# Minibinder variants against a ribonuclease A-domain protein

The target is a ribonuclease A-domain-containing protein from Protacanthopterygii.

Target sequence: MKHFGVFPLVISLLLGSQGIKGYSNNEPCQKSRCNNCHNQFLHKHVRPGTPTTTDRNAWEKYLRENNDCKRPTQSFLNPNDRERVDAVCSSSGGKTYKGNLCISRSPFKFLTVRSDPGTCGVSSVREETKHLILACEALENRCVPVHFEGNREGSNTRPYFFGSG

Starting binder sequence: DDDSEDSPDGISFSALRFRLQRRLRIRQEILRDAIASDSADELDQALALFANEDFQEDLRIFRRRLQ

This is the structural model for those sequences.
């Protein structure tokens, strides 16, 4: 027997057979170390009962009445968008951006409020329509947003894709 | 974690450190990629992630816990 055959190593890697909903093929949704962080995210960014206009005086009154001006820049999404916001961490509403960040497939309308932490004076209220960049973690078998990381004009950047949803 | 929502410290110190370290690593990766892209728009987006208020709030909380 004199042949020395070179076989390509047939590695039967289990592609796709290890995929589970949302995470095994999409890094964003690792198990959360913070059981309350989704609720904190909702309280910060998807809060019912805020002003819905860009009126600085209305926002100033609201922030003072709620003792809620320690964060000098705040972004407030429409609470009616709660389900769309949660979906950004799934393939139906978002796509992988980087690490545990997902970017929304569609833009959201939200208000950005700037205030002085010392006086609660409101210097600006801007309405924005942009794609959301949210940090995603797994809580109770669901991939959910835990941080508002940023936003951008479009979602045409494609650092990564994932196909499950 | 036993910290309540809406408190200034609403997260344990170790969980906050872990979260900050992960968020910093991701920001560094995005910034590195943005610099390599030769795109001013990508650089602006990467820099905005560092100025992000939820990230800055976590840093302020962490700094307070060190004092």
């Amino acid at each position: 027997m004199k042949h020395f055959g070179v076989f390509p190593l047939v590695i039967s890697l289990l592609l796709g057979s290890q995929g589970i909903k949302g995470y095994s093929n999409n890094e964003p949704c690792q198990k959360s170390r913070c059981n309350n962080c989704h609720n904190q995210f909702l309280h910060k960014h998807v809060r019912p009962g805020t002003p819905t206009t860009t009126d600085r005086n209305a926002w100033e009154k609201y922030l003072r009445e709620n003792n809620d001006c320690k964060r000098p820049t705040q972004s407030f999404l429409n609470p009616n968008d709660r389900e769309r916001v949660d979906a950004v961490c799934s393939s139906s509403g978002g796509k992988t951006y980087k690490g545990n960040l997902c970017i929304s497939r569609s833009p959201f309308k939200f208000l950005t409020v700037r205030s002085d932490p010392g006086t609660c004076g409101v210097s600006s209220v801007r309405e924005e329509t942009k794609h959301l960049i949210l940090a995603c973690e797994a809580l109770e078998n669901r991939c959910v947003p835990v941080h508002f990381e940023g936003n951008r004009e479009g979602s045409n950047t494609r650092p990564y894709f994932f196909g499950s949803g | 974690d036993d910290d309540s929502e809406d408190s200034p410290d609403g997260i344990s110190f170790s969980a906050l450190r872990f979260r900050l370290q992960r968020r910093l690593r991701i920001r560094q990766e995005i910034l590195r990629d943005a610099i390599a892209s030769d795109s001013a728009d990508e650089l602006d987006q990467a820099l905005a992630l560092f100025a992000n208020e939820d990230f800055q709030e976590d840093l302020r909380i962490f700094r307070r816990r060190l004092q």

All structures and effects on binding described here are computed, and none is measured.

## p.Ile26Leu/p.Glu53Phe

The mutant p.Ile26Leu/p.Glu53Phe is predicted to bind worse than the starting design, which remains the baseline. In binder helix 1, Ile26 rests against target Lys98, Gly99 and Leu101, whereas the differently branched leucine retains only Leu101. In helix 3, Glu53 lies along target Arg71, Pro72 and Thr73, and phenylalanine keeps only Thr73. The binder shifts, breaking the salt bridge from its Glu57 to target Lys44. Poorer packing at either position could account for the loss.

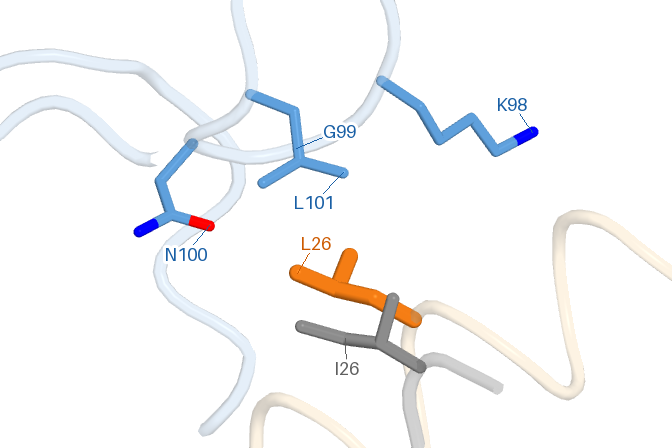
Binder mutation p.Ile26Leu is shown near target Lys98, Gly99 and Leu101, with the old side chain gray, the new one orange and target residues blue. Throughout, dashed lines are the polar contacts of just the one model drawn; a bond that most other predictions lack is treated as absent in the text.

## p.Arg22Asn/p.Asp54Leu

A large predicted loss follows from p.Arg22Asn/p.Asp54Leu. In the baseline, binder Arg22 forms a salt bridge with target Glu137. Binder Asp54, in helix 3, pairs with target Arg71 and hydrogen-bonds to His45 and the Phe148 backbone. Asparagine lacks the charge of arginine, and leucine puts hydrocarbon among polar partners. The mutant cannot be placed reliably on the target, and either change may be responsible.

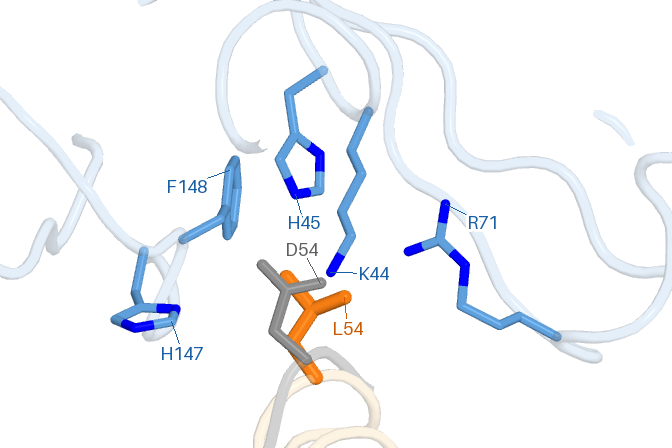
Binder mutation p.Asp54Leu is shown with target His45, Arg71 and Phe148.

## p.Glu5Asp/p.Asp54Met

The mutant p.Glu5Asp/p.Asp54Met is predicted to bind far worse, and its bound position is uncertain. Binder Glu5 lies in a loop without a persistent target contact, and aspartate preserves its charge. The likelier cause is therefore Met54, which cannot reproduce the interactions of a carboxylate with target His45 and Arg71.

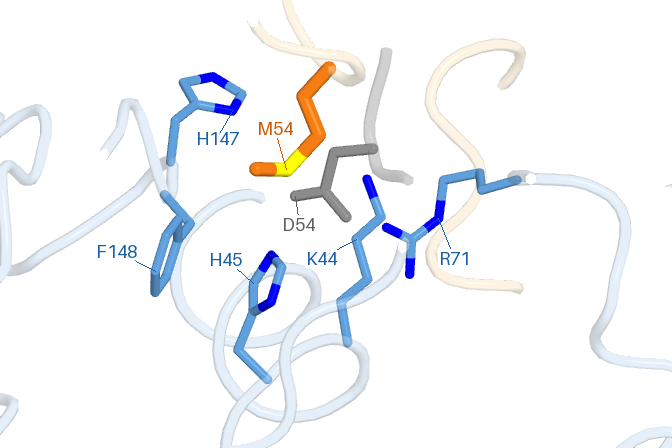
Target His45, Arg71 and Phe148 are drawn around binder mutation p.Asp54Met.

## p.Gly10Lys/p.Arg23Gln

The pair p.Gly10Lys/p.Arg23Gln gives a predicted gain and becomes the baseline. In binder helix 1, Arg23 lies against target His147 and forms a salt bridge with Glu149. Glutamine, whose shorter, neutral side chain can donate and accept hydrogen bonds, bonds to both. Binder loop position 10 only grazes target Gln40 before and after.

The binder also moves: its Asp9 backbone bonds to target Gln40, Ile11 meets target Cys37 and Glu53 meets target His45, while Arg19 loses its hydrogen bond to target His147. The contacts suggest a role for Gln23, although this mutant does not separate the two mutations.

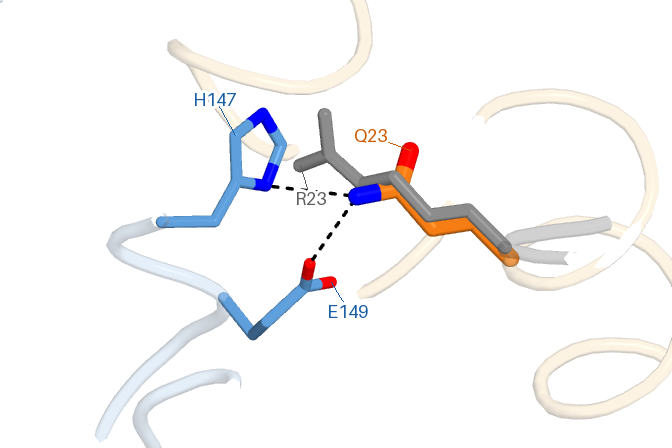
Binder mutation p.Arg23Gln appears beside target His147 and Glu149.

## p.Arg19Ser/p.Arg22Ile

Relative to the new baseline, p.Arg19Ser/p.Arg22Ile is predicted to bind worse. Binder Arg19 rests on target His147, which the small serine scarcely reaches. One helical turn away, Ile22 gives up the salt bridge to target Glu137 and only brushes Gln30 and Asn100. The binder shifts and loses the contacts just gained by its Asp9 and Ile11. This face of helix 1 seems to need reach, positive charge or both.

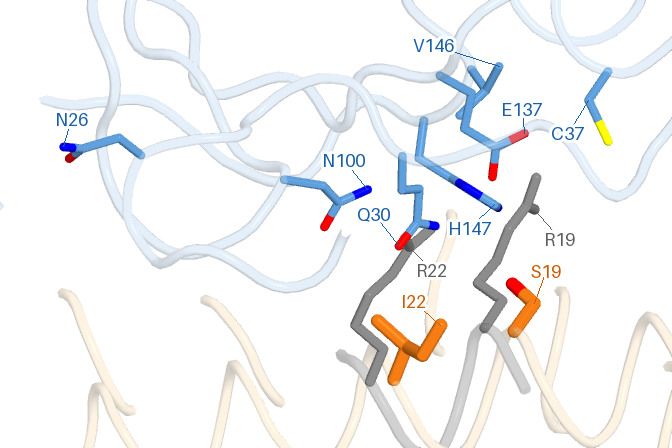
Binder mutations p.Arg19Ser/p.Arg22Ile are shown with target Gln30, Asn100, Glu137 and His147.

## p.Phe18Tyr/p.Glu57Ala

With p.Phe18Tyr/p.Glu57Ala, the predicted loss is large. Either aromatic ring at binder position 18 lies against target Arg33. In helix 3, however, alanine removes the salt bridges from Glu57 to target Lys44 and Arg71, and the repositioned binder also loses loop contacts with target Gln40 and Cys37. Removal of an acid facing this basic patch is the more plausible explanation, though an effect of the tyrosine hydroxyl is not excluded.

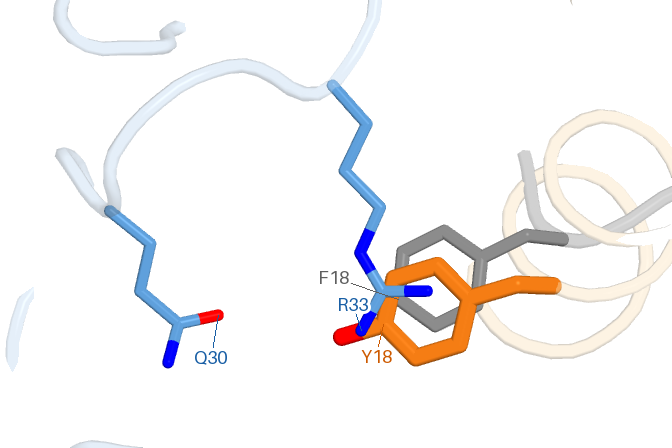
Binder mutation p.Phe18Tyr is drawn near target Gln30 and Arg33.

## p.Glu29His/p.Asp54Val

The mutant p.Glu29His/p.Asp54Val is predicted to bind far worse and yields no dependable complex. Binder Glu29 makes only marginal contact with target Lys98, whereas Asp54 in this baseline nestles among target His45, His147 and Phe148 while pairing with Arg71. The branched, nonpolar valine probably leaves the polar groups of that site unsatisfied.

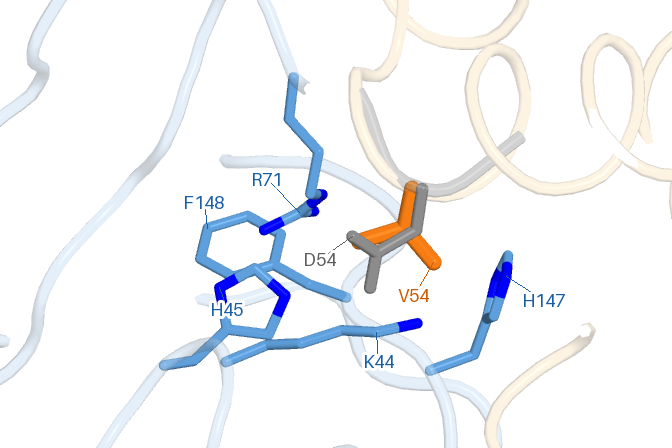
Binder mutation p.Asp54Val is overlaid on the baseline pose, with target His45, Arg71, His147 and Phe148.

## p.Glu42Tyr/p.Glu53Tyr

Predicted binding is essentially unchanged by p.Glu42Tyr/p.Glu53Tyr, and the baseline is kept. In binder helix 2, Tyr42 abandons the salt bridge to target Arg152 and finds no lasting partner. Binder Tyr53 stays against target Thr73 but lacks the hydrogen bonds of glutamate to Gln74 and Ser75. A shift brings binder Glu29 against target Lys98 while costing other interactions. The contacts do not readily explain why these losses are tolerated.

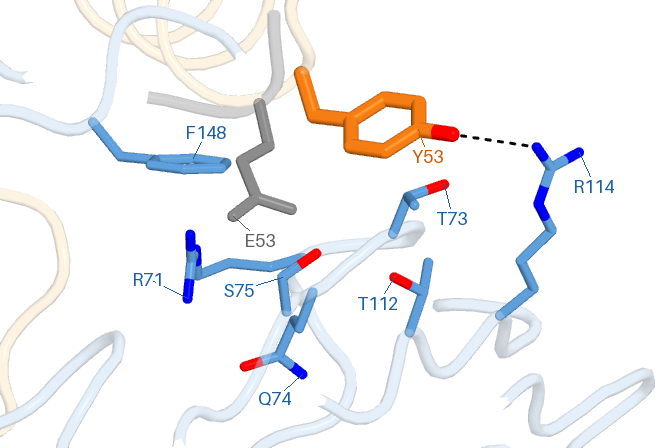
Binder mutation p.Glu53Tyr is shown with target Thr73, Gln74 and Ser75.

## p.Asp9Asn/p.Gln23Arg

A predicted loss accompanies p.Asp9Asn/p.Gln23Arg. Restoring binder Arg23 recovers the salt bridge to target Glu149 in place of the glutamine hydrogen bonds to His147 and Glu149. In the binder loop, Asn9 touches target Asn36 instead of bonding through its backbone to Gln40, and Ile11 leaves target Cys37. Because binder Lys10 is still present, the result supports a preference for glutamine at position 23, but Asn9 may also contribute.

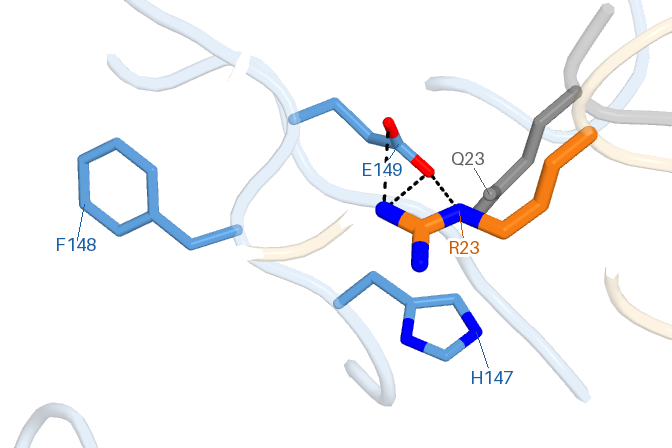
Target His147, Phe148 and Glu149 are drawn beside binder mutation p.Gln23Arg.

## p.Ile30Gln/p.Asp54Tyr

The combination p.Ile30Gln/p.Asp54Tyr is predicted to bind far worse, with no well-defined placement. Binder Ile30, in helix 1, leans on target Lys98, whose long hydrocarbon stem may suit isoleucine better than polar glutamine. Binder Tyr54 replaces a compact acid with a bulky neutral ring, probably crowding the site at target His45 and Arg71.

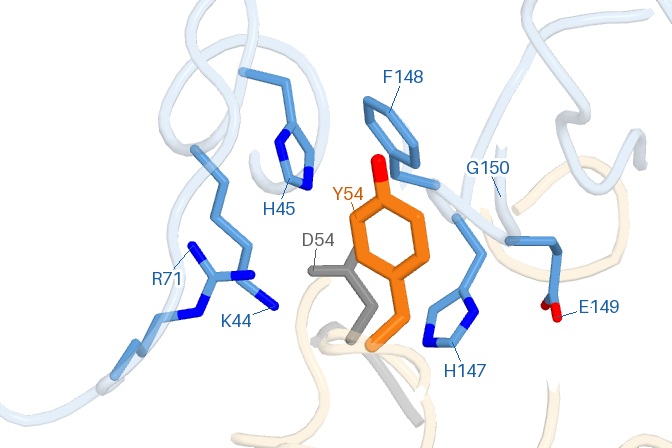
Binder mutation p.Asp54Tyr is superimposed on the baseline pose near target His45, Arg71, His147 and Phe148.

## p.Arg19Leu/p.Asp54Thr

For p.Arg19Leu/p.Asp54Thr, the result is a large predicted loss and an unresolved binding mode. Binder Leu19 is shorter than the arginine that reaches target His147. Binder Thr54 is small and can form hydrogen bonds, but offers no charge to target Arg71. Together with the other replacements of Asp54, this suggests that polarity alone is insufficient there, although each is accompanied by a second mutation.

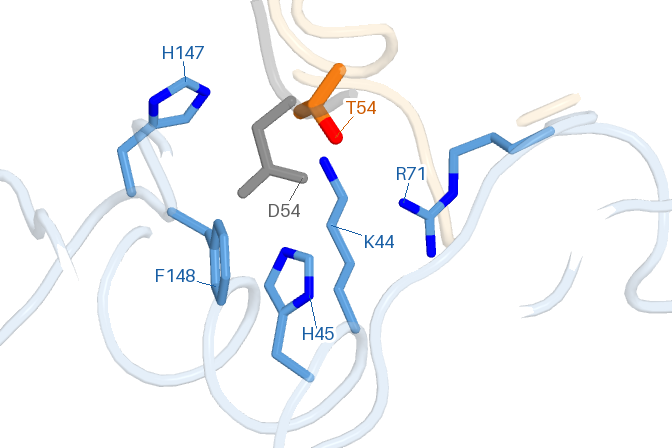
Binder mutation p.Asp54Thr appears with target His45, Arg71, His147 and Phe148.

## p.Gln45Phe/p.Asn52Met

The mutant p.Gln45Phe/p.Asn52Met is predicted to bind better, and both mutations join the baseline. In binder helix 2, Gln45 contacts only target Arg152, while phenylalanine also covers Tyr97 and Ile133. In the following loop, Asn52 hydrogen-bonds to the backbone of target Phe148 and Glu149, and methionine instead lies along Phe148, Glu149 and Gly150. Greater burial of nonpolar surface plausibly outweighs the lost bonds, but neither mutation can be credited alone.

As the binder settles, its Phe18 reaches target Asn25, Arg19 regains its bond to target His147, and Gln23 bonds to target Asn100 instead of His147.

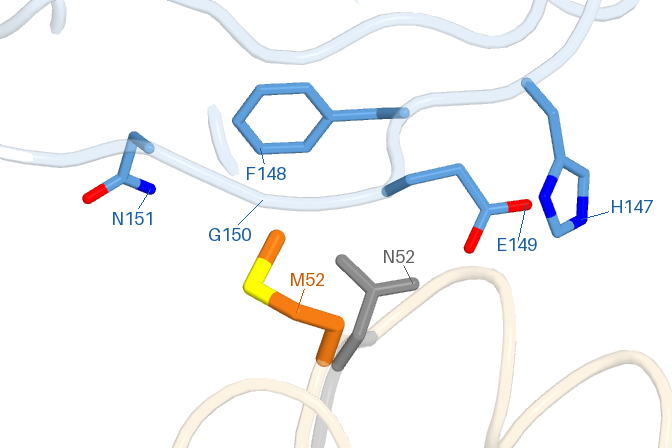
Binder mutation p.Asn52Met is shown alongside target Phe148, Glu149 and Gly150.

## p.Arg27Tyr/p.Ile30Trp

Against this baseline, p.Arg27Tyr/p.Ile30Trp produces a large predicted loss. Binder Arg27 holds target Glu149 through both a salt bridge and a backbone hydrogen bond, and Ile30 sits against target Lys98. No trustworthy complex emerges for the mutant. Loss of the charge pair, or crowding by large rings on adjacent turns of helix 1, could be the cause.

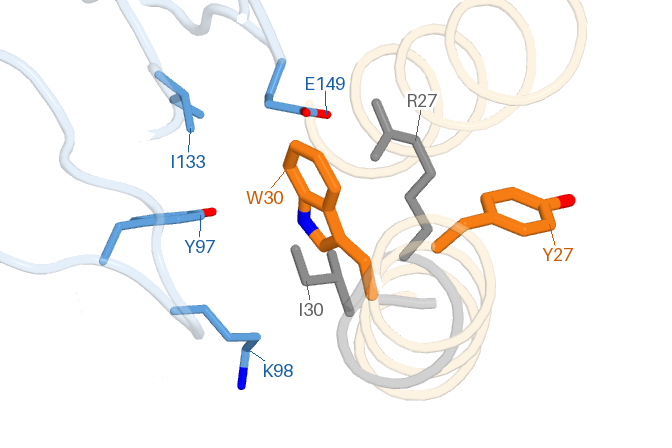
Binder mutations p.Arg27Tyr/p.Ile30Trp are overlaid on the baseline pose with target Tyr97, Lys98, Ile133 and Glu149.

## p.Phe18Glu/p.Arg64Gln

The pair p.Phe18Glu/p.Arg64Gln is predicted to bind about as well as the baseline and is not carried forward. Binder Glu18 exchanges ring packing against target Asn25 and Arg33 for a salt bridge to Arg33. Binder Ser14 gains a hydrogen bond to the same arginine, while Arg19 loses its bond to target His147. Binder position 64, in helix 3, has no stable contact in either form. Target Arg33 appears to accept either an aromatic or an acidic partner.

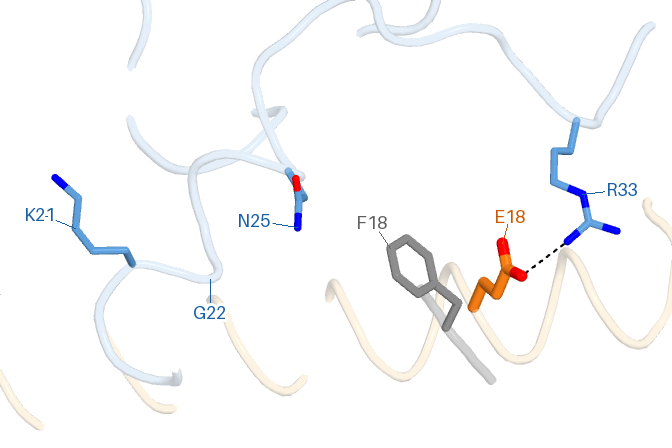
Binder mutation p.Phe18Glu is drawn with target Asn25 and Arg33.

## p.Gln23Asn/p.Ile26Phe

Binding is predicted to be far worse with p.Gln23Asn/p.Ile26Phe, and the new contacts cannot be assigned. In the baseline, binder Gln23 spans target Asn100 and Glu149, and Ile26 fits against target Lys98, Gly99 and Leu101. Asparagine, one methylene shorter, may fall short of its partners, while phenylalanine may be too large for its niche.

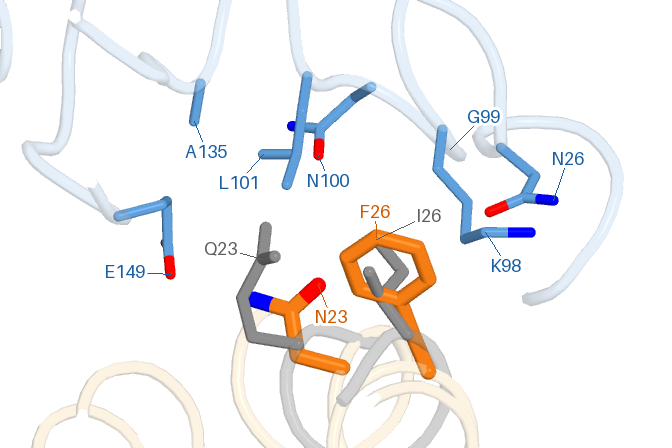
Binder mutations p.Gln23Asn/p.Ile26Phe are placed on the baseline pose beside target Lys98, Gly99, Asn100, Leu101 and Glu149.

## p.Glu53Arg/p.Glu57Ile

The mutant p.Glu53Arg/p.Glu57Ile shows a large predicted loss and cannot be positioned with confidence. In the baseline, binder Glu53 hydrogen-bonds to target Ser75, and Glu57 pairs with target Lys44 and Arg71. Arginine adds positive charge near this basic surface, and isoleucine cannot form salt bridges. Since the mutant containing Tyr53 is tolerated and the one containing Ala57 is not, loss of Glu57 is a likely cause, perhaps compounded by repulsion from Arg53.

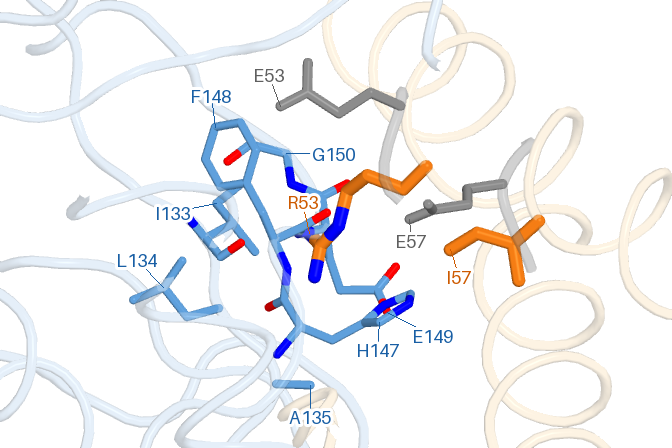
Binder mutations p.Glu53Arg/p.Glu57Ile are shown with target Ile133, His147, Phe148 and Glu149.

## p.Gly10Lys/p.Arg23Gln/p.Gln45Phe/p.Asn52Met

The best design in the series carries these four mutations. It is predicted to bind far better than the starting design, and its interface is modelled with confidence.

Final binder sequence: DDDSEDSPDKISFSALRFRLQRQLRIRQEILRDAIASDSADELDFALALFAMEDFQEDLRIFRRRLQ

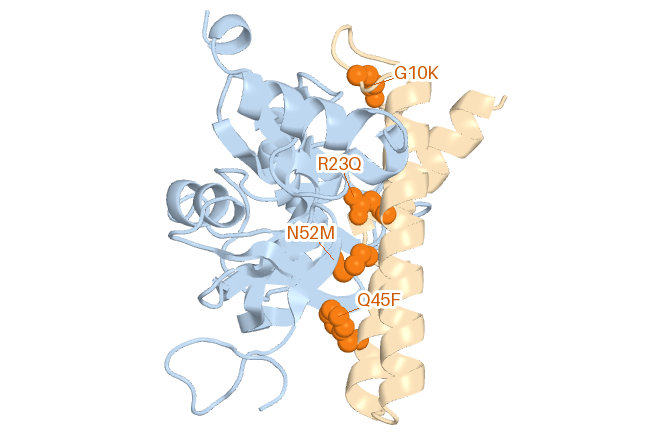
The whole final complex is shown with the target pale blue, the binder pale orange and side chains that differ from the start as orange spheres.

The predictions favor an acidic binder helix 3 facing target Lys44, His45 and Arg71. Binder Asp54 has the strongest support, since every mutant replacing it suffers a large predicted loss, and the same holds for both mutants lacking Glu57. Along helix 1, the favored pattern is Arg19 at target His147, Arg22 and Arg27 opposite target Glu137 and Glu149, glutamine at position 23, and isoleucines at positions 26 and 30 against the target segment around Lys98. Nonpolar Phe45 and Met52 are favored as a pair, covering target Tyr97, Ile133 and Phe148 to Gly150.

Binder positions 18, 42 and 53 appear more permissive, accepting glutamate at 18 and tyrosine at the other two. Because all mutations come in pairs, these preferences are inferences. They argue against neutralizing binder Asp54 or Glu57, adding positive charge beside them, replacing the arginines at 19, 22 and 27, and placing large rings at 26 or 30.